Biochemist: Which surface of the target does the binder cover?

Structural biologist: A stretch of strands and loops, with a helix alongside, on the sulfur carrier protein ThiS from a Nitrososphaeria archaeon. The binder is a nanobody. All the structures and binding effects we discuss come from computer prediction, not from experiment.

Biochemist: Here is the target: MTKVRTKYLAAMREFTEKPGEEIELPENATITTYIEEILKRYPEAKKYLLSNDGKLRDGINVAVNGDVVPRSRYEQTLLRDGDEVVIIPPIAGG

And the starting nanobody, numbered sequentially rather than by an antibody scheme: QVQLQESGGGLVQAGGSLRLSCAASGSVSSRAIMGWYRQAPGKQREFVAISYEKLLIYAGSVKGRFTISRDNAKNTVYLQMNSLEPEDTAVYYCNVLQDLEDYWGQGTQVTVSA

Predicted structure:
Amino acid sequence: MTKVRTKYLAAMREFTEKPGEEIELPENATITTYIEEILKRYPEAKKYLLSNDGKLRDGINVAVNGDVVPRSRYEQTLLRDGDEVVIIPPIAGG
Amino acid sequence: QVQLQESGGGLVQAGGSLRLSCAASGSVSSRAIMGWYRQAPGKQREFVAISYEKLLIYAGSVKGRFTISRDNAKNTVYLQMNSLEPEDTAVYYCNVLQDLEDYWGQGTQVTVSA
């Protein structure tokens, strides 16, 4: 079991009604595993996170310990105990 | 324990500018998420801008008009609001998210007249 700390930003706070939580994931969990768990817990976030074809919306990113991970690596990026994982909303030219 | 105090709100005509400040007392990590939310009467509180690590994140409605900045040495976050519109009228709240705990200020009123 791998425990990660997630923090919820922007609309994710509305869907989850909390600032963050610890999430237990199976051993060898990846960023993809984390996204699937979030959608299982908060299905109302689906329209926010996924496009109509079921893929993660352009502009949605995931950061691990403050570093944004390239989408091509989500299925290979293993999460470790104590990692901080944050869904980043689209960056609007800031 | 973190306590937050906002300042800089007020009344301004459309097209004007205001700068909000939020000073945090207590221990605030450089990895804390600091930001601004706002709530208009009868509406849900909504995201405005967030500073997290090297990332600056804005709601689409304020992109290009608002700028968030952060001074970790002073534990202070700022919101520069330019080209204000009446729809920006709200109570603006400072937020710090650290160690899975929320800290909120009391809010500062921003009113934009036509």

Each variant is compared with the parent, the best design so far. Does Y52F, in the binder's CDR2, reduce binding?

Structural biologist: The starting design has no reliable placement on the target, so I can't give Y52 any partners. Yes, predicted binding drops. The ring loses its hydroxyl, which might matter, but this variant can't be placed reliably either.

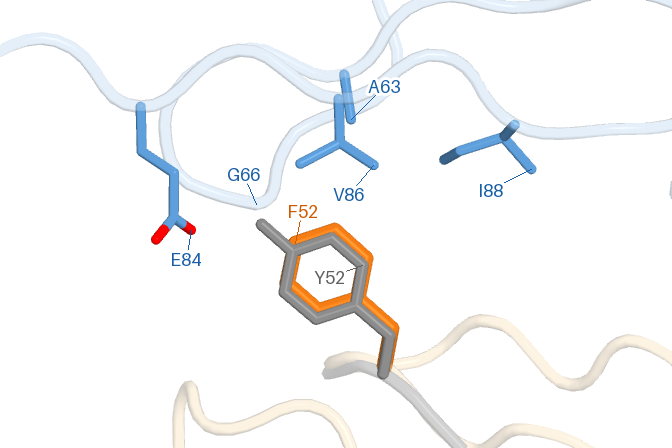
Y52F near target E84, V86 and I88, with the old side chain gray, the new one orange and target residues blue. The close-ups each come from a single predicted structure, whose polar contacts are dashed; only those that persist from model to model count as bonds in the text.

Biochemist: Suppose I33W were present, in CDR1. Would this be a poorer binder?

Structural biologist: Yes, a poorer one in the prediction. Tryptophan is much bulkier than isoleucine, but with both poses uncertain I can't point to a clash.

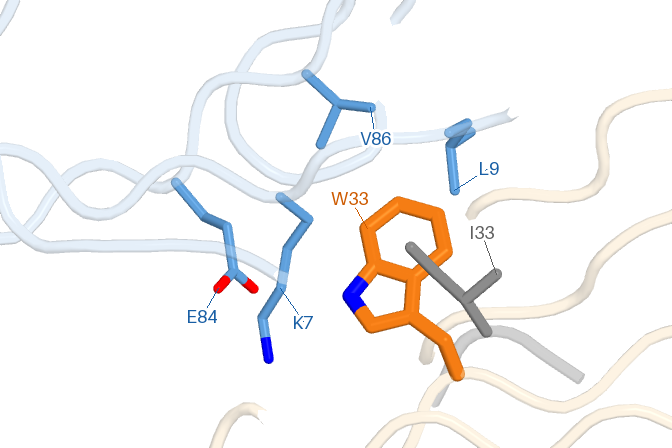
I33W with target K7, L9, E84 and V86.

Biochemist: Imagine a version differing from the parent only by I33Y. How would its affinity compare?

Structural biologist: Its predicted affinity is lower, and the pose remains unsettled. Since both aromatics do worse, the position may have little room.

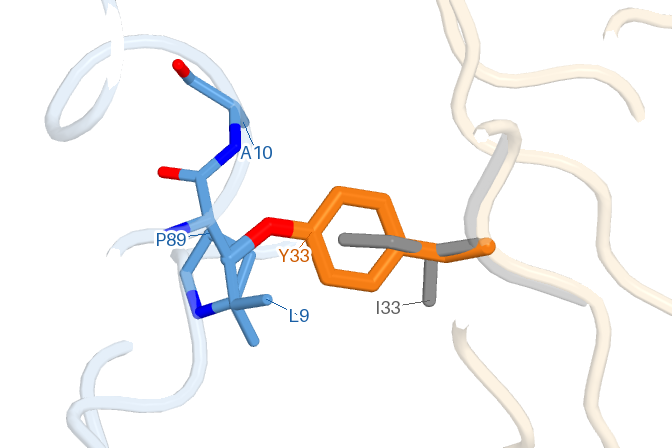
I33Y near target L9, A10 and P89, with the old binder overlaid on the new pose.

Biochemist: What does K54T, in CDR2, do to the strength of the complex?

Structural biologist: It weakens the modelled complex. A long, positive side chain becomes short and neutral, but there are no trustworthy contacts to explain the loss.

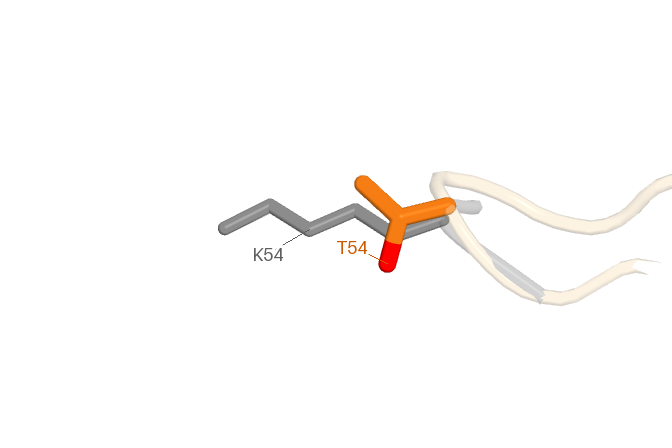
K54T, with the old binder overlaid on the new pose and no target residue close enough to draw.

Biochemist: What happens to binding if we go with Y52A?

Structural biologist: It is expected to get weaker. The placement stays doubtful, so I can only guess that the ring offers useful surface that a methyl group lacks.

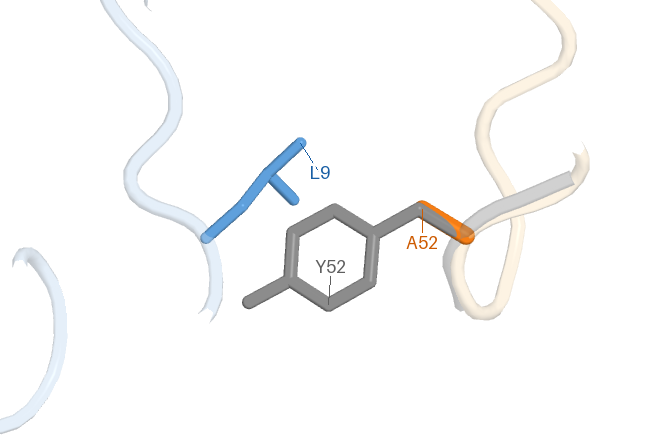
Y52A near target L9, with the old binder overlaid on the new pose.

Biochemist: Does R31P, in CDR1, reduce binding?

Structural biologist: No, predicted binding holds, and we keep the parent. Proline removes a charge and restricts the backbone, but a tie between poorly placed designs says little about what arginine can do.

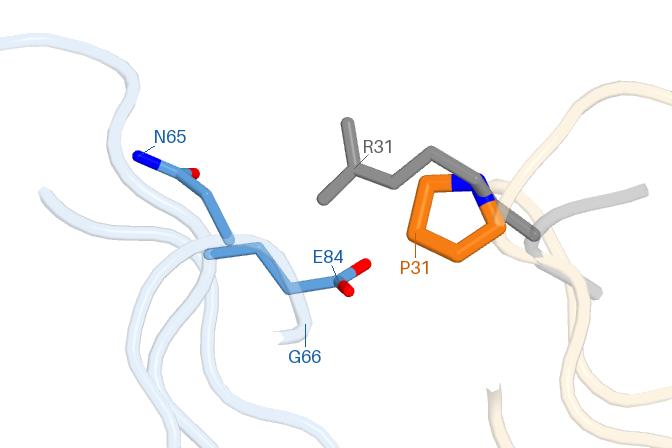
R31P with target N65, G66 and E84.

Biochemist: Suppose Y52G were present. Would the binder be poorer?

Structural biologist: Yes, the prediction makes it poorer, still without a clear pose. Glycine removes the side chain and may also loosen the loop.

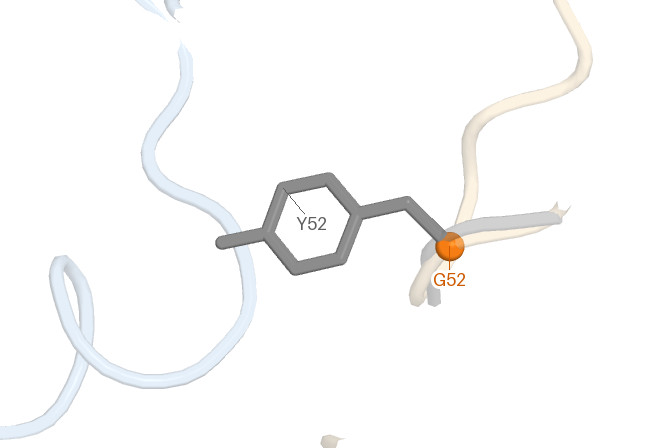
Y52G, with the old binder overlaid on the new pose and no target residue near enough to show.

Biochemist: Imagine only Y52P. How would affinity compare?

Structural biologist: Computed affinity is lower than the parent's, with the docking unresolved. Restricting the backbone does no good either, so the loss of tyrosine itself may be the problem.

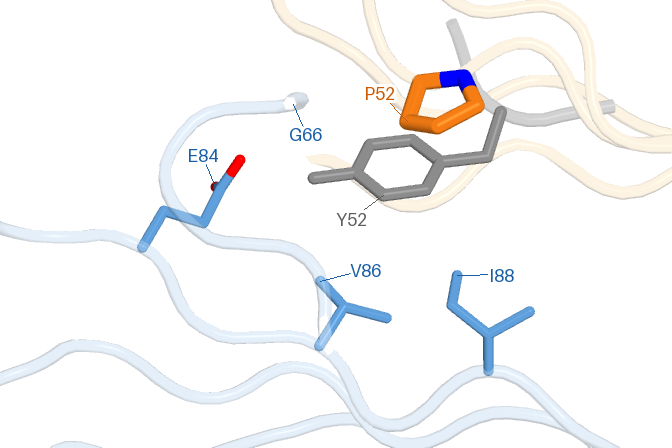
Y52P with target G66, E84, V86 and I88.

Biochemist: What does L55E, also in CDR2, do to the complex?

Structural biologist: Nothing notable to its predicted strength, so the parent stays. A hydrophobic side chain becomes acidic, but neither version sits definitely enough to show what surrounds it.

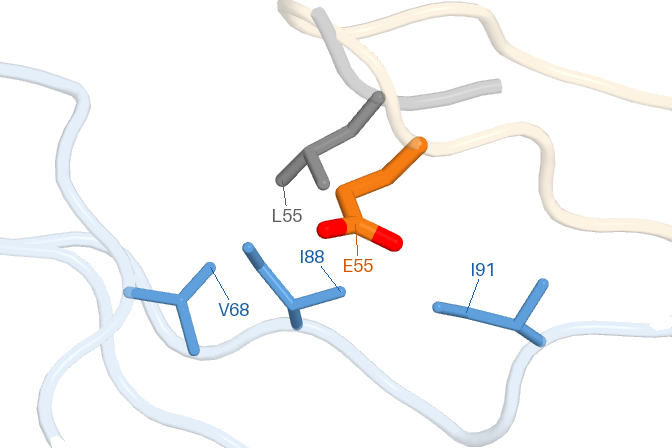
L55E with target V68, I88 and I91.

Biochemist: What happens if we go with Y52Q?

Structural biologist: Modelled binding gets weaker, and the pose is still uncertain. Glutamine can form hydrogen bonds, so polarity alone apparently doesn't replace tyrosine.

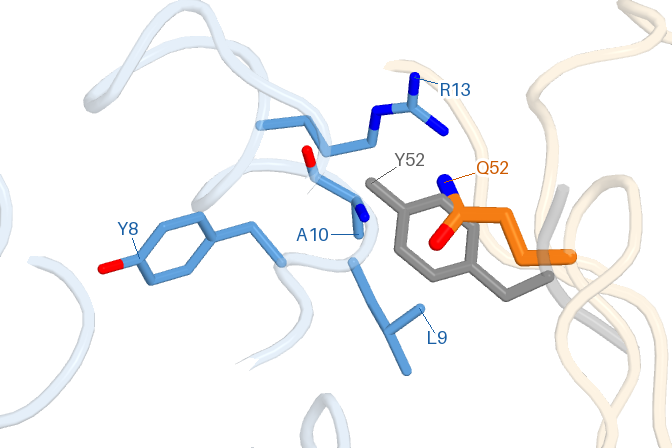
Y52Q near target Y8, L9, A10 and R13, with the old binder overlaid on the new pose.

Biochemist: Does L100I, in CDR3, reduce binding?

Structural biologist: No, it is predicted to hold, and the change isn't adopted. The side chain keeps its size and hydrophobicity, and the binder still has no settled position.

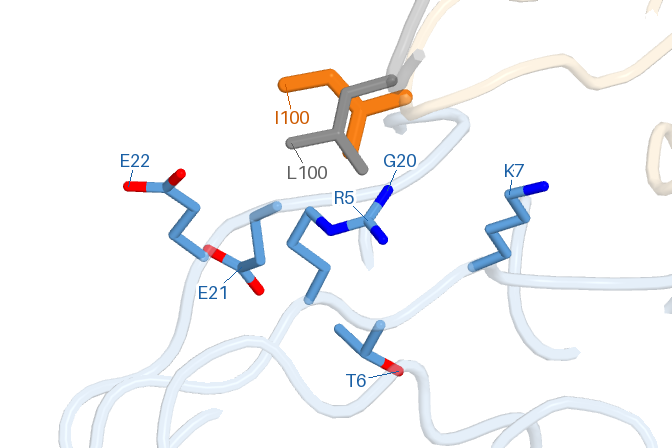
L100I with target R5, K7, G20 and E21.

Biochemist: Suppose I50R were present, in CDR2. A poorer binder?

Structural biologist: Yes, poorer by prediction. A long, charged side chain is costly to bury, though without a dependable pose that explanation is speculative.

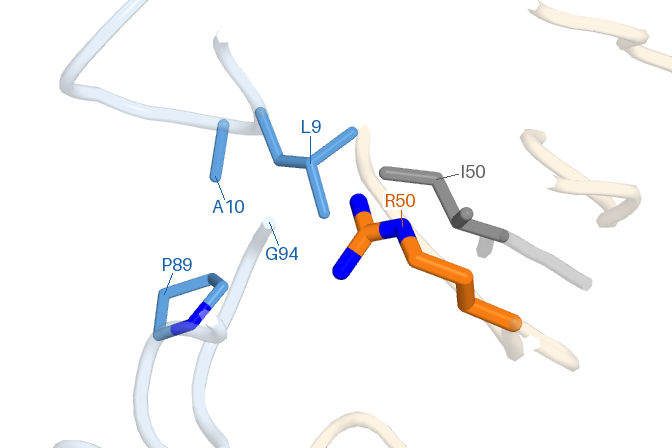
I50R with target L9, A10, P89 and G94.

Biochemist: Imagine the parent with just L100Y. How would affinity compare?

Structural biologist: It is expected to be lower. The position tolerates isoleucine, so the larger, more polar ring may fit less well, but the placement is too doubtful to tell.

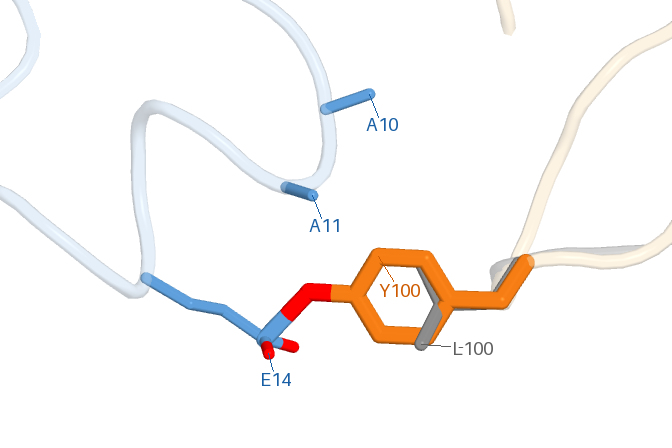
L100Y near target A10, A11 and E14, with the old binder overlaid on the new pose.

Biochemist: What does N95D, at the base of CDR3, do to the strength of the complex?

Structural biologist: N95 has no partners I can assign. The change strengthens the predicted complex, and this variant becomes the parent. The binder now takes a defined position, with D95 forming a salt bridge to R13 on the target's helix. Aspartate is nearly the same shape as asparagine, so the added negative charge probably supplies the anchor.

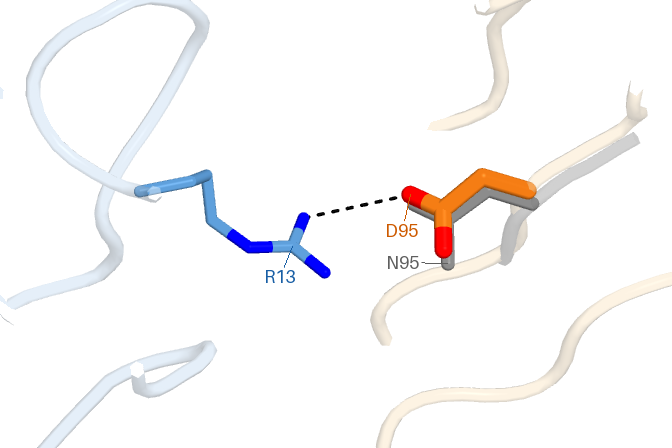
N95D with target R13.

Biochemist: What happens if we go with Y52I on this parent?

Structural biologist: Here the binder's Y52 lies against target E84, V86 and I88 and forms a hydrogen bond to E84. With isoleucine, predicted binding gets weaker and the defined pose is lost. Tyrosine seems to combine a broad ring for the hydrophobic strand residues with a hydroxyl for the acid. None of the replacements we have seen offers both, which could explain the earlier losses too.

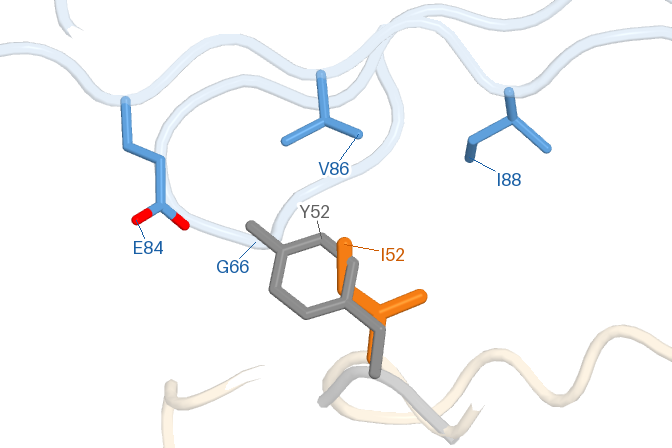
Y52I with target G66, E84, V86 and I88.

Biochemist: Does L97F, in CDR3, reduce binding?

Structural biologist: L97 rests against target K7 and P19. No, the change greatly increases predicted binding, and we carry it forward with N95D. F97 keeps those partners and reaches G20 as well. A flat ring plausibly suits a surface made of lysine's hydrocarbon stem, a proline ring and the exposed backbone of a glycine.

The whole binder also shifts. Its R31 gains a backbone hydrogen bond to target K7, its framework Y37 meets R13, and its Y52 reaches L9. Meanwhile, binder E53, L55 and I57 lose touch with target G66, V68 and I88, respectively. The gain may therefore owe as much to the new seating as to the ring's own contacts.

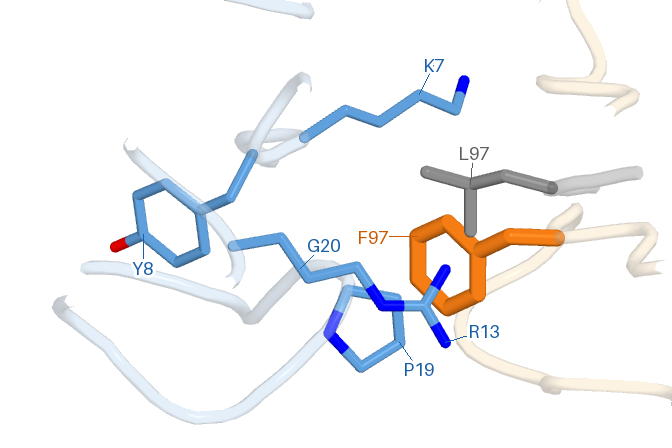
L97F with target K7, R13, P19 and G20.

Biochemist: Suppose I57D were present, in CDR2. Would the binder be poorer?

Structural biologist: I57 sits against target L9 and P89. Yes, the prediction is for a far poorer binder, which can no longer be placed with confidence. Those loop residues are nonpolar, so aspartate would probably give up hydrophobic contact and shed water with no positive partner to compensate. The parent stays.

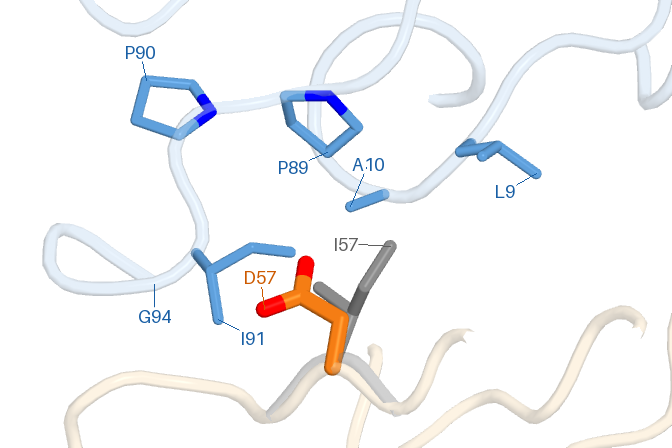
I57D near target L9, A10 and P89, with the variant overlaid on the earlier design's pose.

Biochemist: Imagine a version differing from the parent only by I33V. How would its affinity compare?

Structural biologist: I33 touches target K7 and L9. The variant has higher predicted affinity and becomes the parent. V33 keeps the same partners, while binder E53 regains contact with target G66. Trimming a carbon may let the surfaces settle closer, though the contacts don't establish that. A tight space would also fit the losses with tryptophan and tyrosine in the starting design.

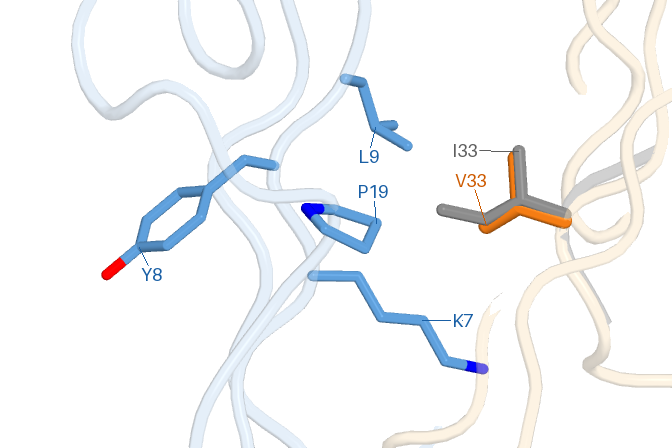
I33V with target K7, Y8, L9 and P19.

Biochemist: What does F97E do to the strength of the complex?

Structural biologist: F97 covers target K7, P19 and G20. Replacing it greatly weakens the modelled complex. E97 still touches K7 and P19 and even forms a salt bridge with R13, but it no longer reaches G20. Elsewhere, binder L55 and L100 pick up target V68 and G20, while R31 loses its hydrogen bond to the backbone of target N65 and Y52 loses L9.

The likely lesson is that this position needs nonpolar surface, with phenylalanine ahead of leucine and glutamate a poor substitute. Binder D95 and D102 already pair with R13 in the parent, so another acid may add little.

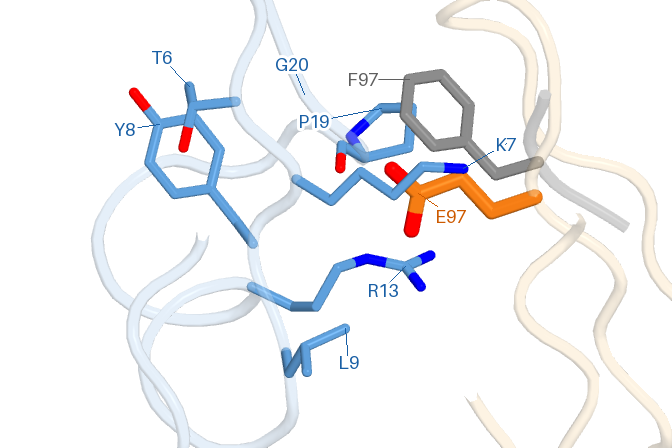
F97E with target K7, R13, P19 and G20.

Biochemist: Which design comes out best overall?

Structural biologist: The one with I33V+N95D+L97F. Its predicted binding is far better than the starting design's, although confidence in the interface is only moderate.

Its sequence is: QVQLQESGGGLVQAGGSLRLSCAASGSVSSRAVMGWYRQAPGKQREFVAISYEKLLIYAGSVKGRFTISRDNAKNTVYLQMNSLEPEDTAVYYCDVFQDLEDYWGQGTQVTVSA

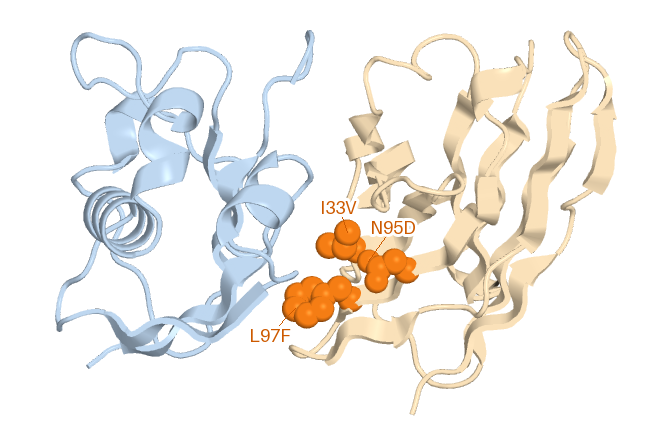
The final complex, with the target pale blue, the binder pale orange and the side chains changed by I33V+N95D+L97F as orange spheres.

Biochemist: So what does this target want from a binder?

Structural biologist: The predictions favor an acid at binder position 95 to meet target R13, an aromatic ring at 97 over K7, P19 and G20, and a small hydrophobic side chain at 33 against K7 and L9. They favor keeping tyrosine at 52, where it covers L9, V86 and I88 and hydrogen-bonds to E84, and a nonpolar residue at 57 against L9 and P89. Binder I50 also helps cover L9.

Polar contacts surround these. Binder R31 pairs with target E84, D99 with R5 and D102 with R13, which also takes a hydrogen bond from Y37. Their individual worth is less certain, since only R31 is varied, and only before the pose settles.

The predictions argue most strongly against acids at 57 and 97, even where a salt bridge forms, and they consistently disfavor replacing Y52. More tentatively, because those poses are uncertain, they disfavor large rings at 33, arginine at 50, threonine at 54 and tyrosine at 100.